Designing a minibinder against a Pararhodobacter head-tail joining protein

The site on this head-tail joining protein from Pararhodobacter poses a problem of mixed chemistry. A largely hydrophobic helix lies beside strands where nonpolar side chains mingle with arginines, so a binder has to cover greasy surface without stranding the charges nearby. All structures and outcomes here come from computation, not measurement.

Target sequence: MTSVFDGMATRLAGVFGAPDILWLPEGLAPLTVPSIFRMVPVEMADETGEPVLGLAPVWRVPRNKDWARNPQRGDRIQLPDGRIYRLTWVQSSGSPAEDRFLHCALEEAT

Starting binder: SNYIQETVNEAISDLVSLYEYLVDNGYSEADQRIEIRDVLRQYVPYLSDEKVDELVDQFFKDIEQ

A model of the two together, with the target as the first chain:
């Protein structure tokens, strides 16, 4: 499957790997981090309770031992277009033998 | 780099699922391109129109090979 989409995979890797996202930790200096912002499909309920697909913002960032601390709930990020999101919870991702990163659920900060 | 690859694989899987839905429901090729473009713009909202169009073209190029 992925070999059929090698061209798409190359282009998407460039898209997801390109932006510098600004992490705005509460109480610490802002830091530009190589990371990924994406809207992911999630199942939601409409006003009648029926399931529909919605989009939820997420932030994926590799762990960095040089940080004063990891990203946590309440921190913010700023996208290259200036939009700001707030972290609602943080989950470690990856297996013991694989690359490790943080998967952060977000909410829009208006 | 595993988090990039994982994100890429997820995005492609999501787009393929949408494509299969559109084909199964009789959407024309022109309408398929419109729907795929709309979803790509929503997935990464800070991308320029040009980058989104490049992604749409690449997606359909890969399918048609």
């Amino acid at each position: 499957m992925t070999s059929v989409f090698d061209g798409m995979a190359t282009r998407l890797a460039g898209v997801f790997g390109a932006p510098d996202i600004l992490w705005l930790p509460e109480g610490l200096a802002p830091l530009t981090v190589p990371s990924i912002f994406r809207m992911v499909p999630v199942e939601m309920a409409d006003e009648t309770g029926e399931p529909v697909l919605g989009l939820a913002p997420v932030w994926r960032v590799p762990r960095n031992k040089d940080w004063a601390r990891n990203p946590q709930r309440g921190d913010r990020i700023q996208l290259p277009d200036g939009r700001i999101y707030r972290l609602t919870w943080v989950q470690s991702s990856g297996s013991p033998a694989e690359d490790r990163f943080l998967h952060c659920a977000l909410e829009e900060a208006t | 780099s595993n988090y990039i690859q994982e994100t890429v694989n997820e995005a492609i899987s999501d787009l393929v699922s949408l494509y299969e839905y559109l084909v199964d429901n009789g959407y024309s090729e022109a309408d398929q391109r419109i729907e795929i473009r709309d979803v790509l713009r929503q997935y990464v909202p800070y991308l320029s129109d040009e980058k989104v169009d490049e992604l749409v073209d690449q997606f359909f190029k890969d399918i048609e090979q």

The binder has 65 residues in three helices. Its first helix runs from the target's strands to the target's helix, with binder Glu10 forming salt bridges to target Arg38 and Arg60. The end of its second helix and the following loop meet target Phe37 to Met39, and its third helix covers target Phe5, Met8 and Arg11. Every edit is to the binder, and each variant is compared with the parent sequence, the best design up to that point.

With A11R+D62N, predicted binding is far weaker, and the complex cannot be modelled reliably. In the parent, binder Ala11 lies against target Phe16, while binder Asp62 touches target Phe5 and hydrogen-bonds to the Met8 backbone. Arginine may be too long and too charged for the space beside Phe16, but its effect cannot be separated from that of neutralizing Asp62.

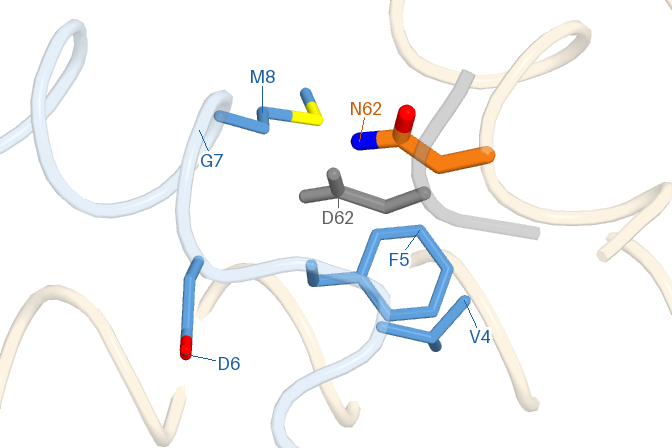
D62N beside target Phe5, Gly7 and Met8, with the old side chain in gray, the new one in orange and target residues in blue. These views use one predicted model apiece and draw its polar contacts as dashes; a bond that most other predictions lack is treated as absent in the text.

N2K+N9Y is also predicted to impair binding severely, leaving no trustworthy arrangement of the two chains. Binder Asn2 hydrogen-bonds to target Glu98 and Asp99, whereas binder Asn9 has no consistent partner. Lysine would seem to suit those acids, and the old contacts do not explain the result.

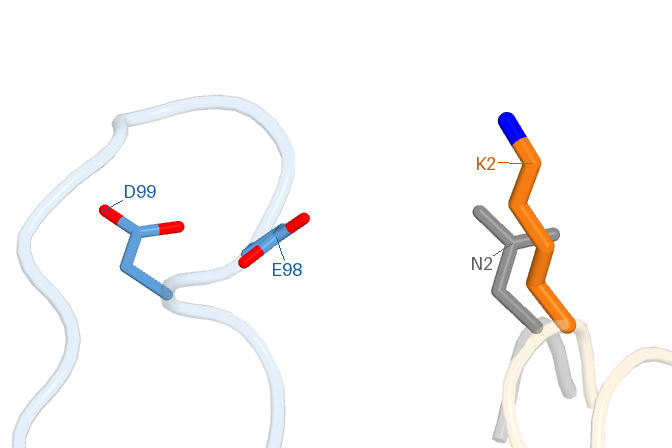
N2K with target Glu98 and Asp99.

L47S leaves predicted binding about the same. In the binder's loop, Leu47 rests against target Val15, which serine only grazes. The backbone hydrogen bond from binder Tyr43 to target Met39 also goes, as does the contact of binder Tyr46 with target Asp81. The leucine appears to be peripheral, though it stays in the parent.

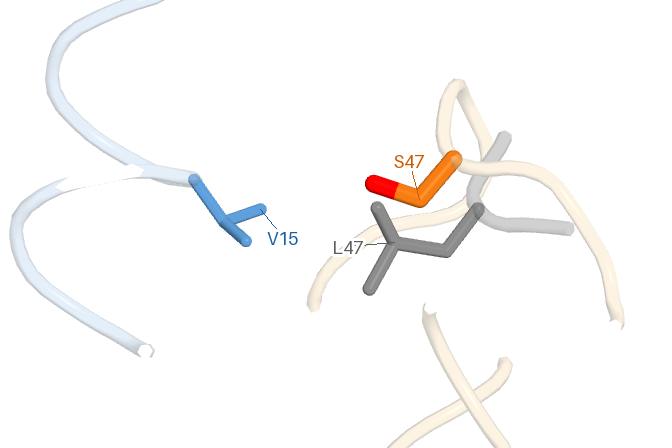
L47S with target Val15.

F59L makes no real difference by the score. Leucine in the binder's third helix meets target Phe5 and Met8 just as phenylalanine does, while contacts along the binder's first helix rearrange. A nonpolar side chain seems sufficient here, without a ring. The edit is not kept.

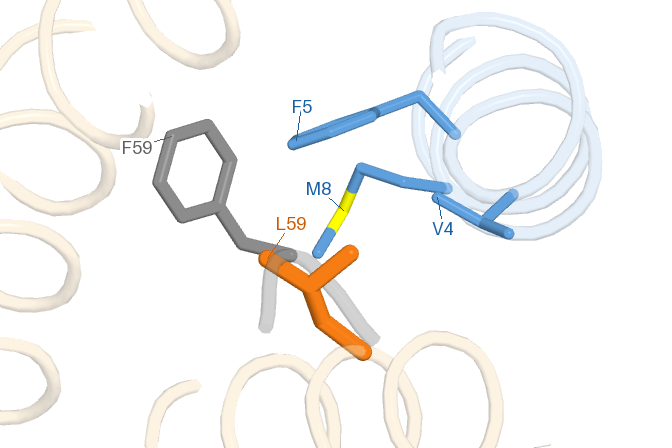
F59L with target Phe5 and Met8.

Y3Q+Y46H is expected to hurt binding. Binder Tyr3 spans target Ser35, Ile36, Arg60, Pro62 and Phe101, and glutamine lets go of Ser35 and Pro62. In the loop, histidine keeps target Pro80 but exchanges Leu79 and Asp81 for Pro19. Both edits put smaller, more polar groups against partly nonpolar surface, so either could be responsible.

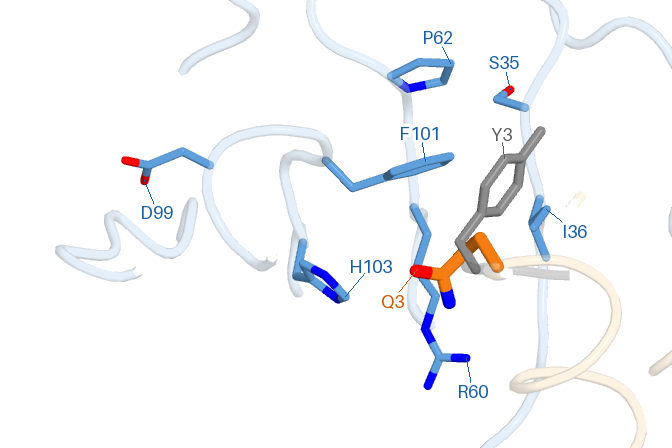
Y3Q with target Ser35, Ile36, Arg60, Pro62 and Phe101.

For N9S, predicted binding is essentially unchanged. Neither asparagine nor serine at this position in the binder's first helix makes a lasting contact with the target, so there is apparently little to gain or lose by the swap. The parent is still the starting design.

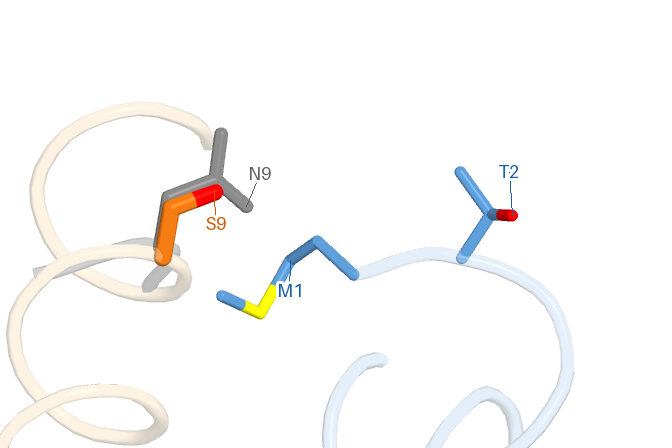
N9S with target Met1 and Thr2.

Y3M is predicted to improve binding. At the start of the binder's first helix, methionine keeps the tyrosine's contacts with target Ile36, Arg60, Pro62 and Phe101, gives up Ser35 and reaches Val61. A flexible, nonpolar chain probably follows this surface better than a rigid ring, and without the polar amide of glutamine. This variant becomes the parent sequence.

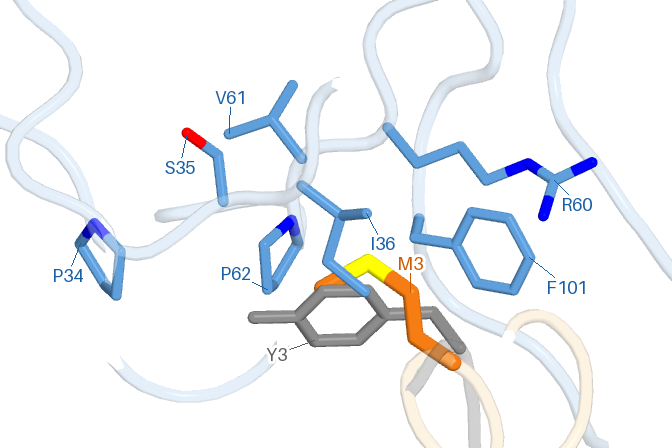
Y3M with target Ile36, Arg60, Val61, Pro62 and Phe101.

L40Y is far inferior by the score. Leu40, in the binder's second helix, lies against target Met8, but tyrosine meets target Leu12 instead. Binder Ile12 loses its own contact with Leu12, and the backbone hydrogen bond to target Met39 shifts from binder Tyr43 to Gln42. The ring is probably too large for this space and disturbs the packing around it.

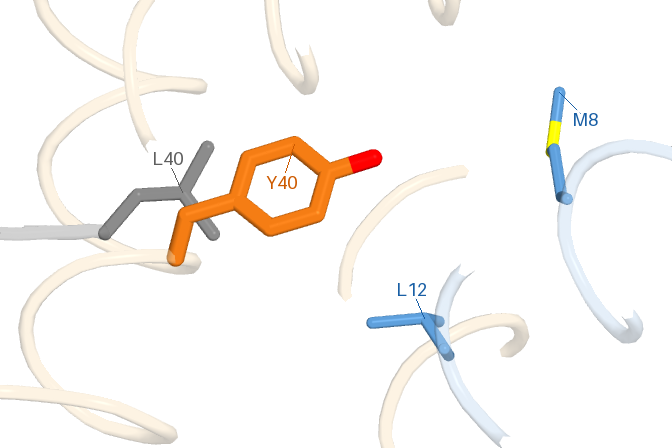
L40Y with target Met8 and Leu12.

V8R+V44W is predicted to diminish binding sharply, and no dependable model of the complex emerges. In the parent, binder Val8 nestles among target Ala9, Leu12, Ala13 and Phe16, while binder Val44 touches target Val15 and Phe16. Burying a charge at the first position or forcing an indole into the second could each disrupt the fit.

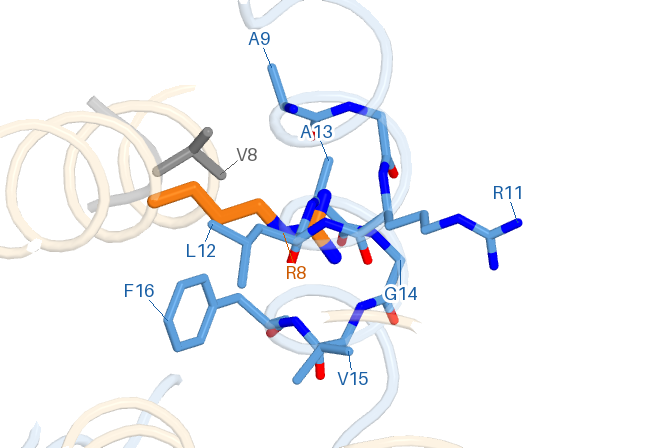
V8R laid onto the parent's pose, with target Ala9, Leu12, Ala13 and Phe16.

Q42K is expected neither to help nor to hurt. Near the end of the binder's second helix, lysine leans on target Leu55 as glutamine does. Their methylene groups may supply the contact, leaving the polar tip relatively unimportant. The parent keeps Gln42.

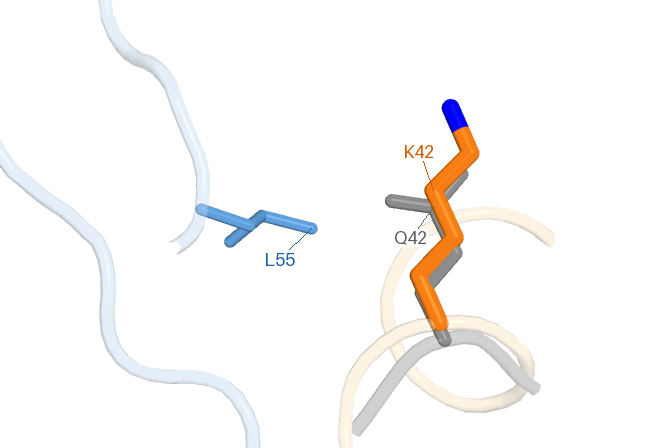
Q42K with target Leu55.

Predicted binding is stronger with P45G+E54D. Binder Pro45 lies against target Phe37 and Arg83, whereas glycine only brushes Asp81 and Arg83. Binder Glu54 forms a salt bridge with target Arg11, which the shorter aspartate hardly reaches. Elsewhere, binder Asn2 picks up target Asp99, binder Ile4 moves from target Ile36 to Phe16, and binder Asp14 loses its salt bridge to target Arg38. Both edited positions lose contact, so the gain has no clear structural explanation. The pair joins Met3 in the parent sequence.

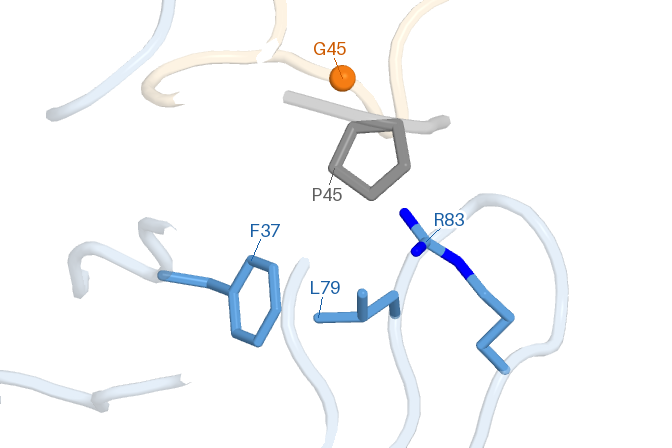
P45G with target Phe37, Leu79 and Arg83.

Y46R+F59Y is expected to hurt binding badly, and the binder's placement becomes uncertain. In the parent, binder Tyr46 covers target Phe37, Leu79, Pro80 and Asp81, and binder Phe59 meets target Phe5 and Met8. Arginine brings a charge to a mostly nonpolar patch, while Tyr59 may bury a hydroxyl with no partner. Either could account for the loss.

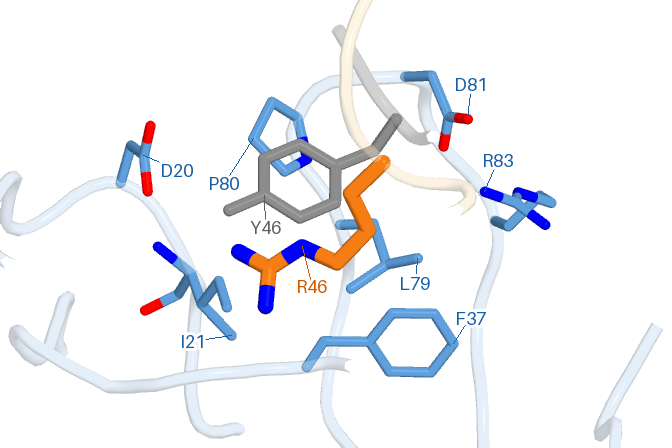
Y46R laid onto the parent's pose, with target Phe37, Leu79, Pro80 and Asp81.

N2Y+Y43F is inferior by the score. Binder Tyr2 touches target Asp99 and Phe101 but lacks the backbone hydrogen bond to Asp99 seen with asparagine. Without its hydroxyl, binder residue 43 loses a hydrogen bond to target Arg38, along with packing against Arg38 and Phe16, though its backbone now bonds to target Met39. The lost polar contacts are a plausible cost, but neither edit is tested alone.

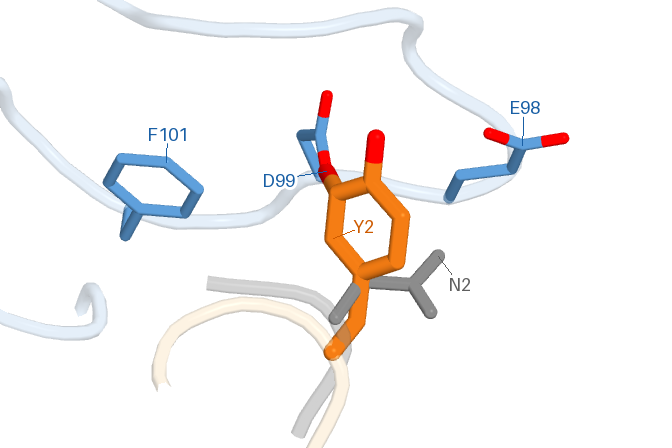
N2Y with target Glu98, Asp99 and Phe101.

With I12V+G45E, predicted binding is much weaker. Binder Ile12 reaches target Phe5, Met8 and Ala9, but valine, one carbon shorter, keeps only Ala9. Binder Leu40 also loses target Met8. Glu45 looks productive, meeting target Phe37 and Met39 and forming a salt bridge with Arg83. Thinner packing against the target's helix may outweigh that, although the glutamate could carry its own penalty.

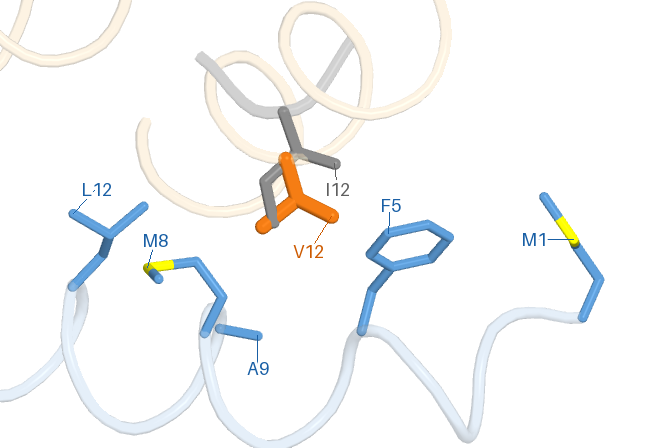
I12V with target Phe5, Met8, Ala9 and Leu12.

M3F+Q42F is predicted to impair binding greatly. Binder Phe3 keeps most of the methionine's partners but, like tyrosine, misses target Val61. Binder Phe42 still touches target Leu55 but loses the backbone hydrogen bond to Met39, and the salt bridge between binder Glu10 and target Arg60 breaks. This fits a preference for flexibility at position 3, though the second ring may matter as much.

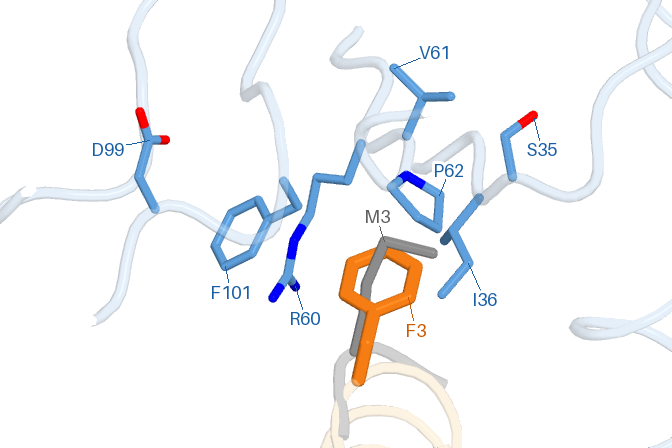
M3F with target Ile36, Arg60, Val61, Pro62 and Phe101.

T7Y+L55I scores as far inferior to the parent. Binder Thr7 sits between target Phe16 and Ile36, and tyrosine keeps both while extending to Arg60. In the binder's third helix, Leu55 touches target Met8 and Arg11, but isoleucine holds only Met8. Crowding by the ring or a poorer fit of the beta-branched isoleucine could explain the drop.

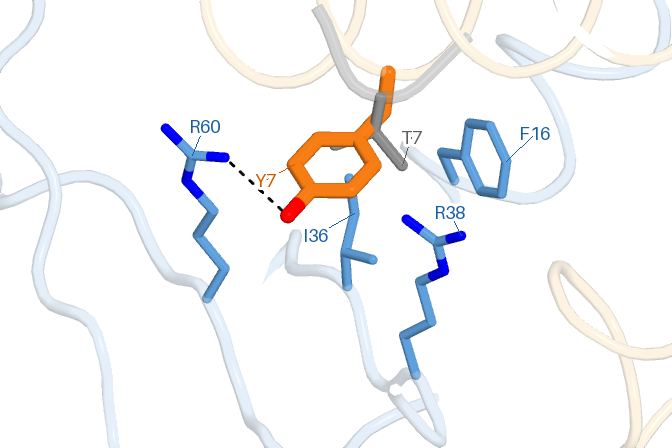
T7Y with target Phe16, Ile36, Arg38 and Arg60.

V8L+D54I has no appreciable effect on predicted binding. Binder Leu8 keeps target Ala9, Leu12 and Phe16 but loses Ala13, and binder Ile54 rests against target Arg11, which aspartate scarcely reaches. Unless the effects cancel, position 8 accepts a slightly larger aliphatic group and position 54 needs no acid. Neither edit is carried forward.

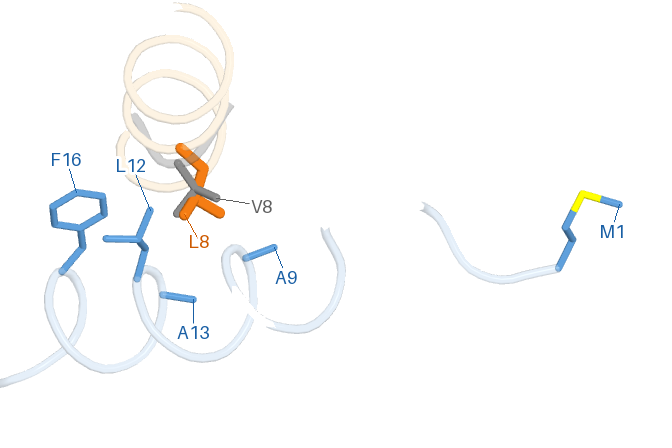
V8L with target Ala9, Leu12, Ala13 and Phe16.

L40W+V44I is predicted to diminish binding substantially. Binder Trp40 touches both target Met8 and Leu12, where leucine meets only Met8, and binder Ile44 keeps the valine's partners, target Val15 and Phe16. Since tyrosine alone at position 40 carries a large predicted penalty, the bulky tryptophan is the likelier cause, despite its added contact.

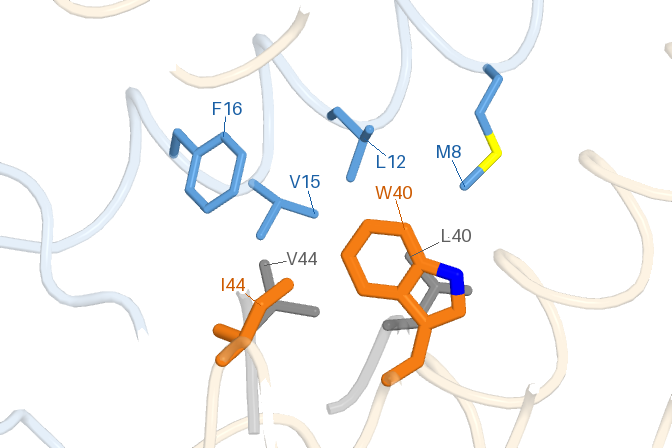
V44I and L40W with target Met8, Leu12, Val15 and Phe16.

A11V+G45P is predicted to boost binding. In the parent, binder Ala11 only skims target Leu12, whereas valine meets both Leu12 and Phe16. The restored Pro45 lies against target Phe37 and Met39. Binder Tyr43 leaves target Phe16, gains Pro41 and Leu55, and takes over the backbone hydrogen bond to Met39 from binder Gln42. Valine plausibly fills a small hydrophobic gap and proline may steady the loop, but their shares are unknown. Both edits are kept.

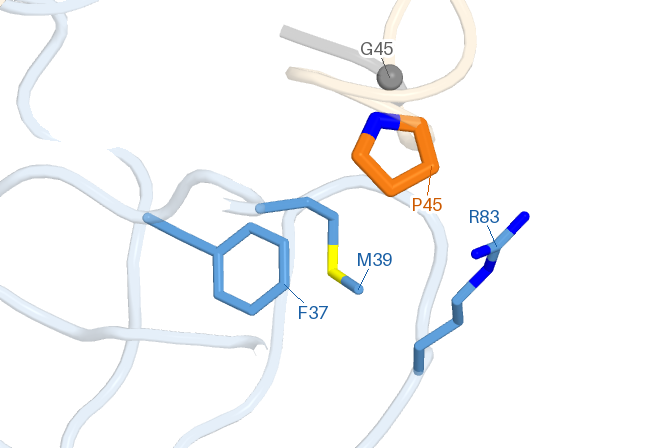
G45P with target Phe37, Met39 and Arg83.

That variant is the best of the run. Its interface is modelled with confidence, and its predicted binding is far stronger than that of the starting design. With proline back at position 45, the net change is Y3M+A11V+E54D.

Final binder: SNMIQETVNEVISDLVSLYEYLVDNGYSEADQRIEIRDVLRQYVPYLSDEKVDDLVDQFFKDIEQ

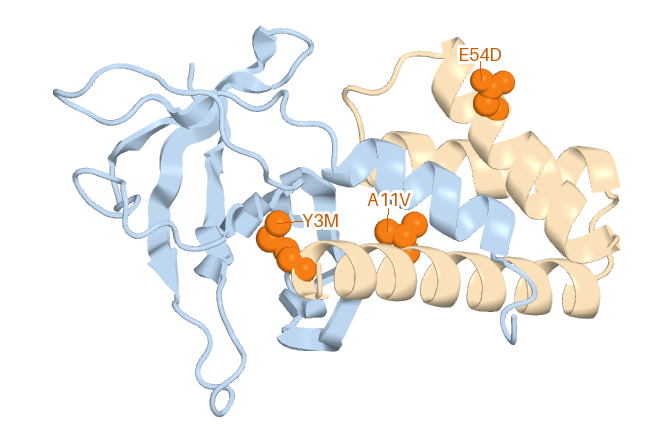
The final complex, with the target in pale blue, the binder in pale orange and side chains that differ from the start as orange spheres.

Against the target's helix, the predictions favor closely fitted hydrophobic side chains. Binder Val8, Val11, Ile12, Leu40, Val44, Leu55 and Phe59 together cover target Phe5, Met8, Leu12 and Phe16. Leucine appears acceptable at positions 8 and 59, but position 40 favors leucine over a large ring. On the strands, the best-supported choice is a flexible, nonpolar methionine at binder position 3, against target Ile36, Val61, Pro62 and Phe101. Binder Pro45 and Tyr46 cover target Phe37, although glycine at 45 also appears in an improved design.

The favored design keeps binder Thr7 hydrogen-bonded to target Arg60, binder Glu10 paired with target Arg38 and Arg60, and the backbone of binder Tyr43 bonded to target Met39. Binder positions 9, 42, 47 and 54 tolerate some substitutions, and a salt bridge to target Arg11 appears dispensable. With the caution that most of this evidence comes from paired edits, the predictions argue against arginine at binder positions 8, 11 and 46, large rings at 7 and 44, and shortening Ile12. They favor filling small nonpolar gaps over adding bulk or charge where the fit is already close.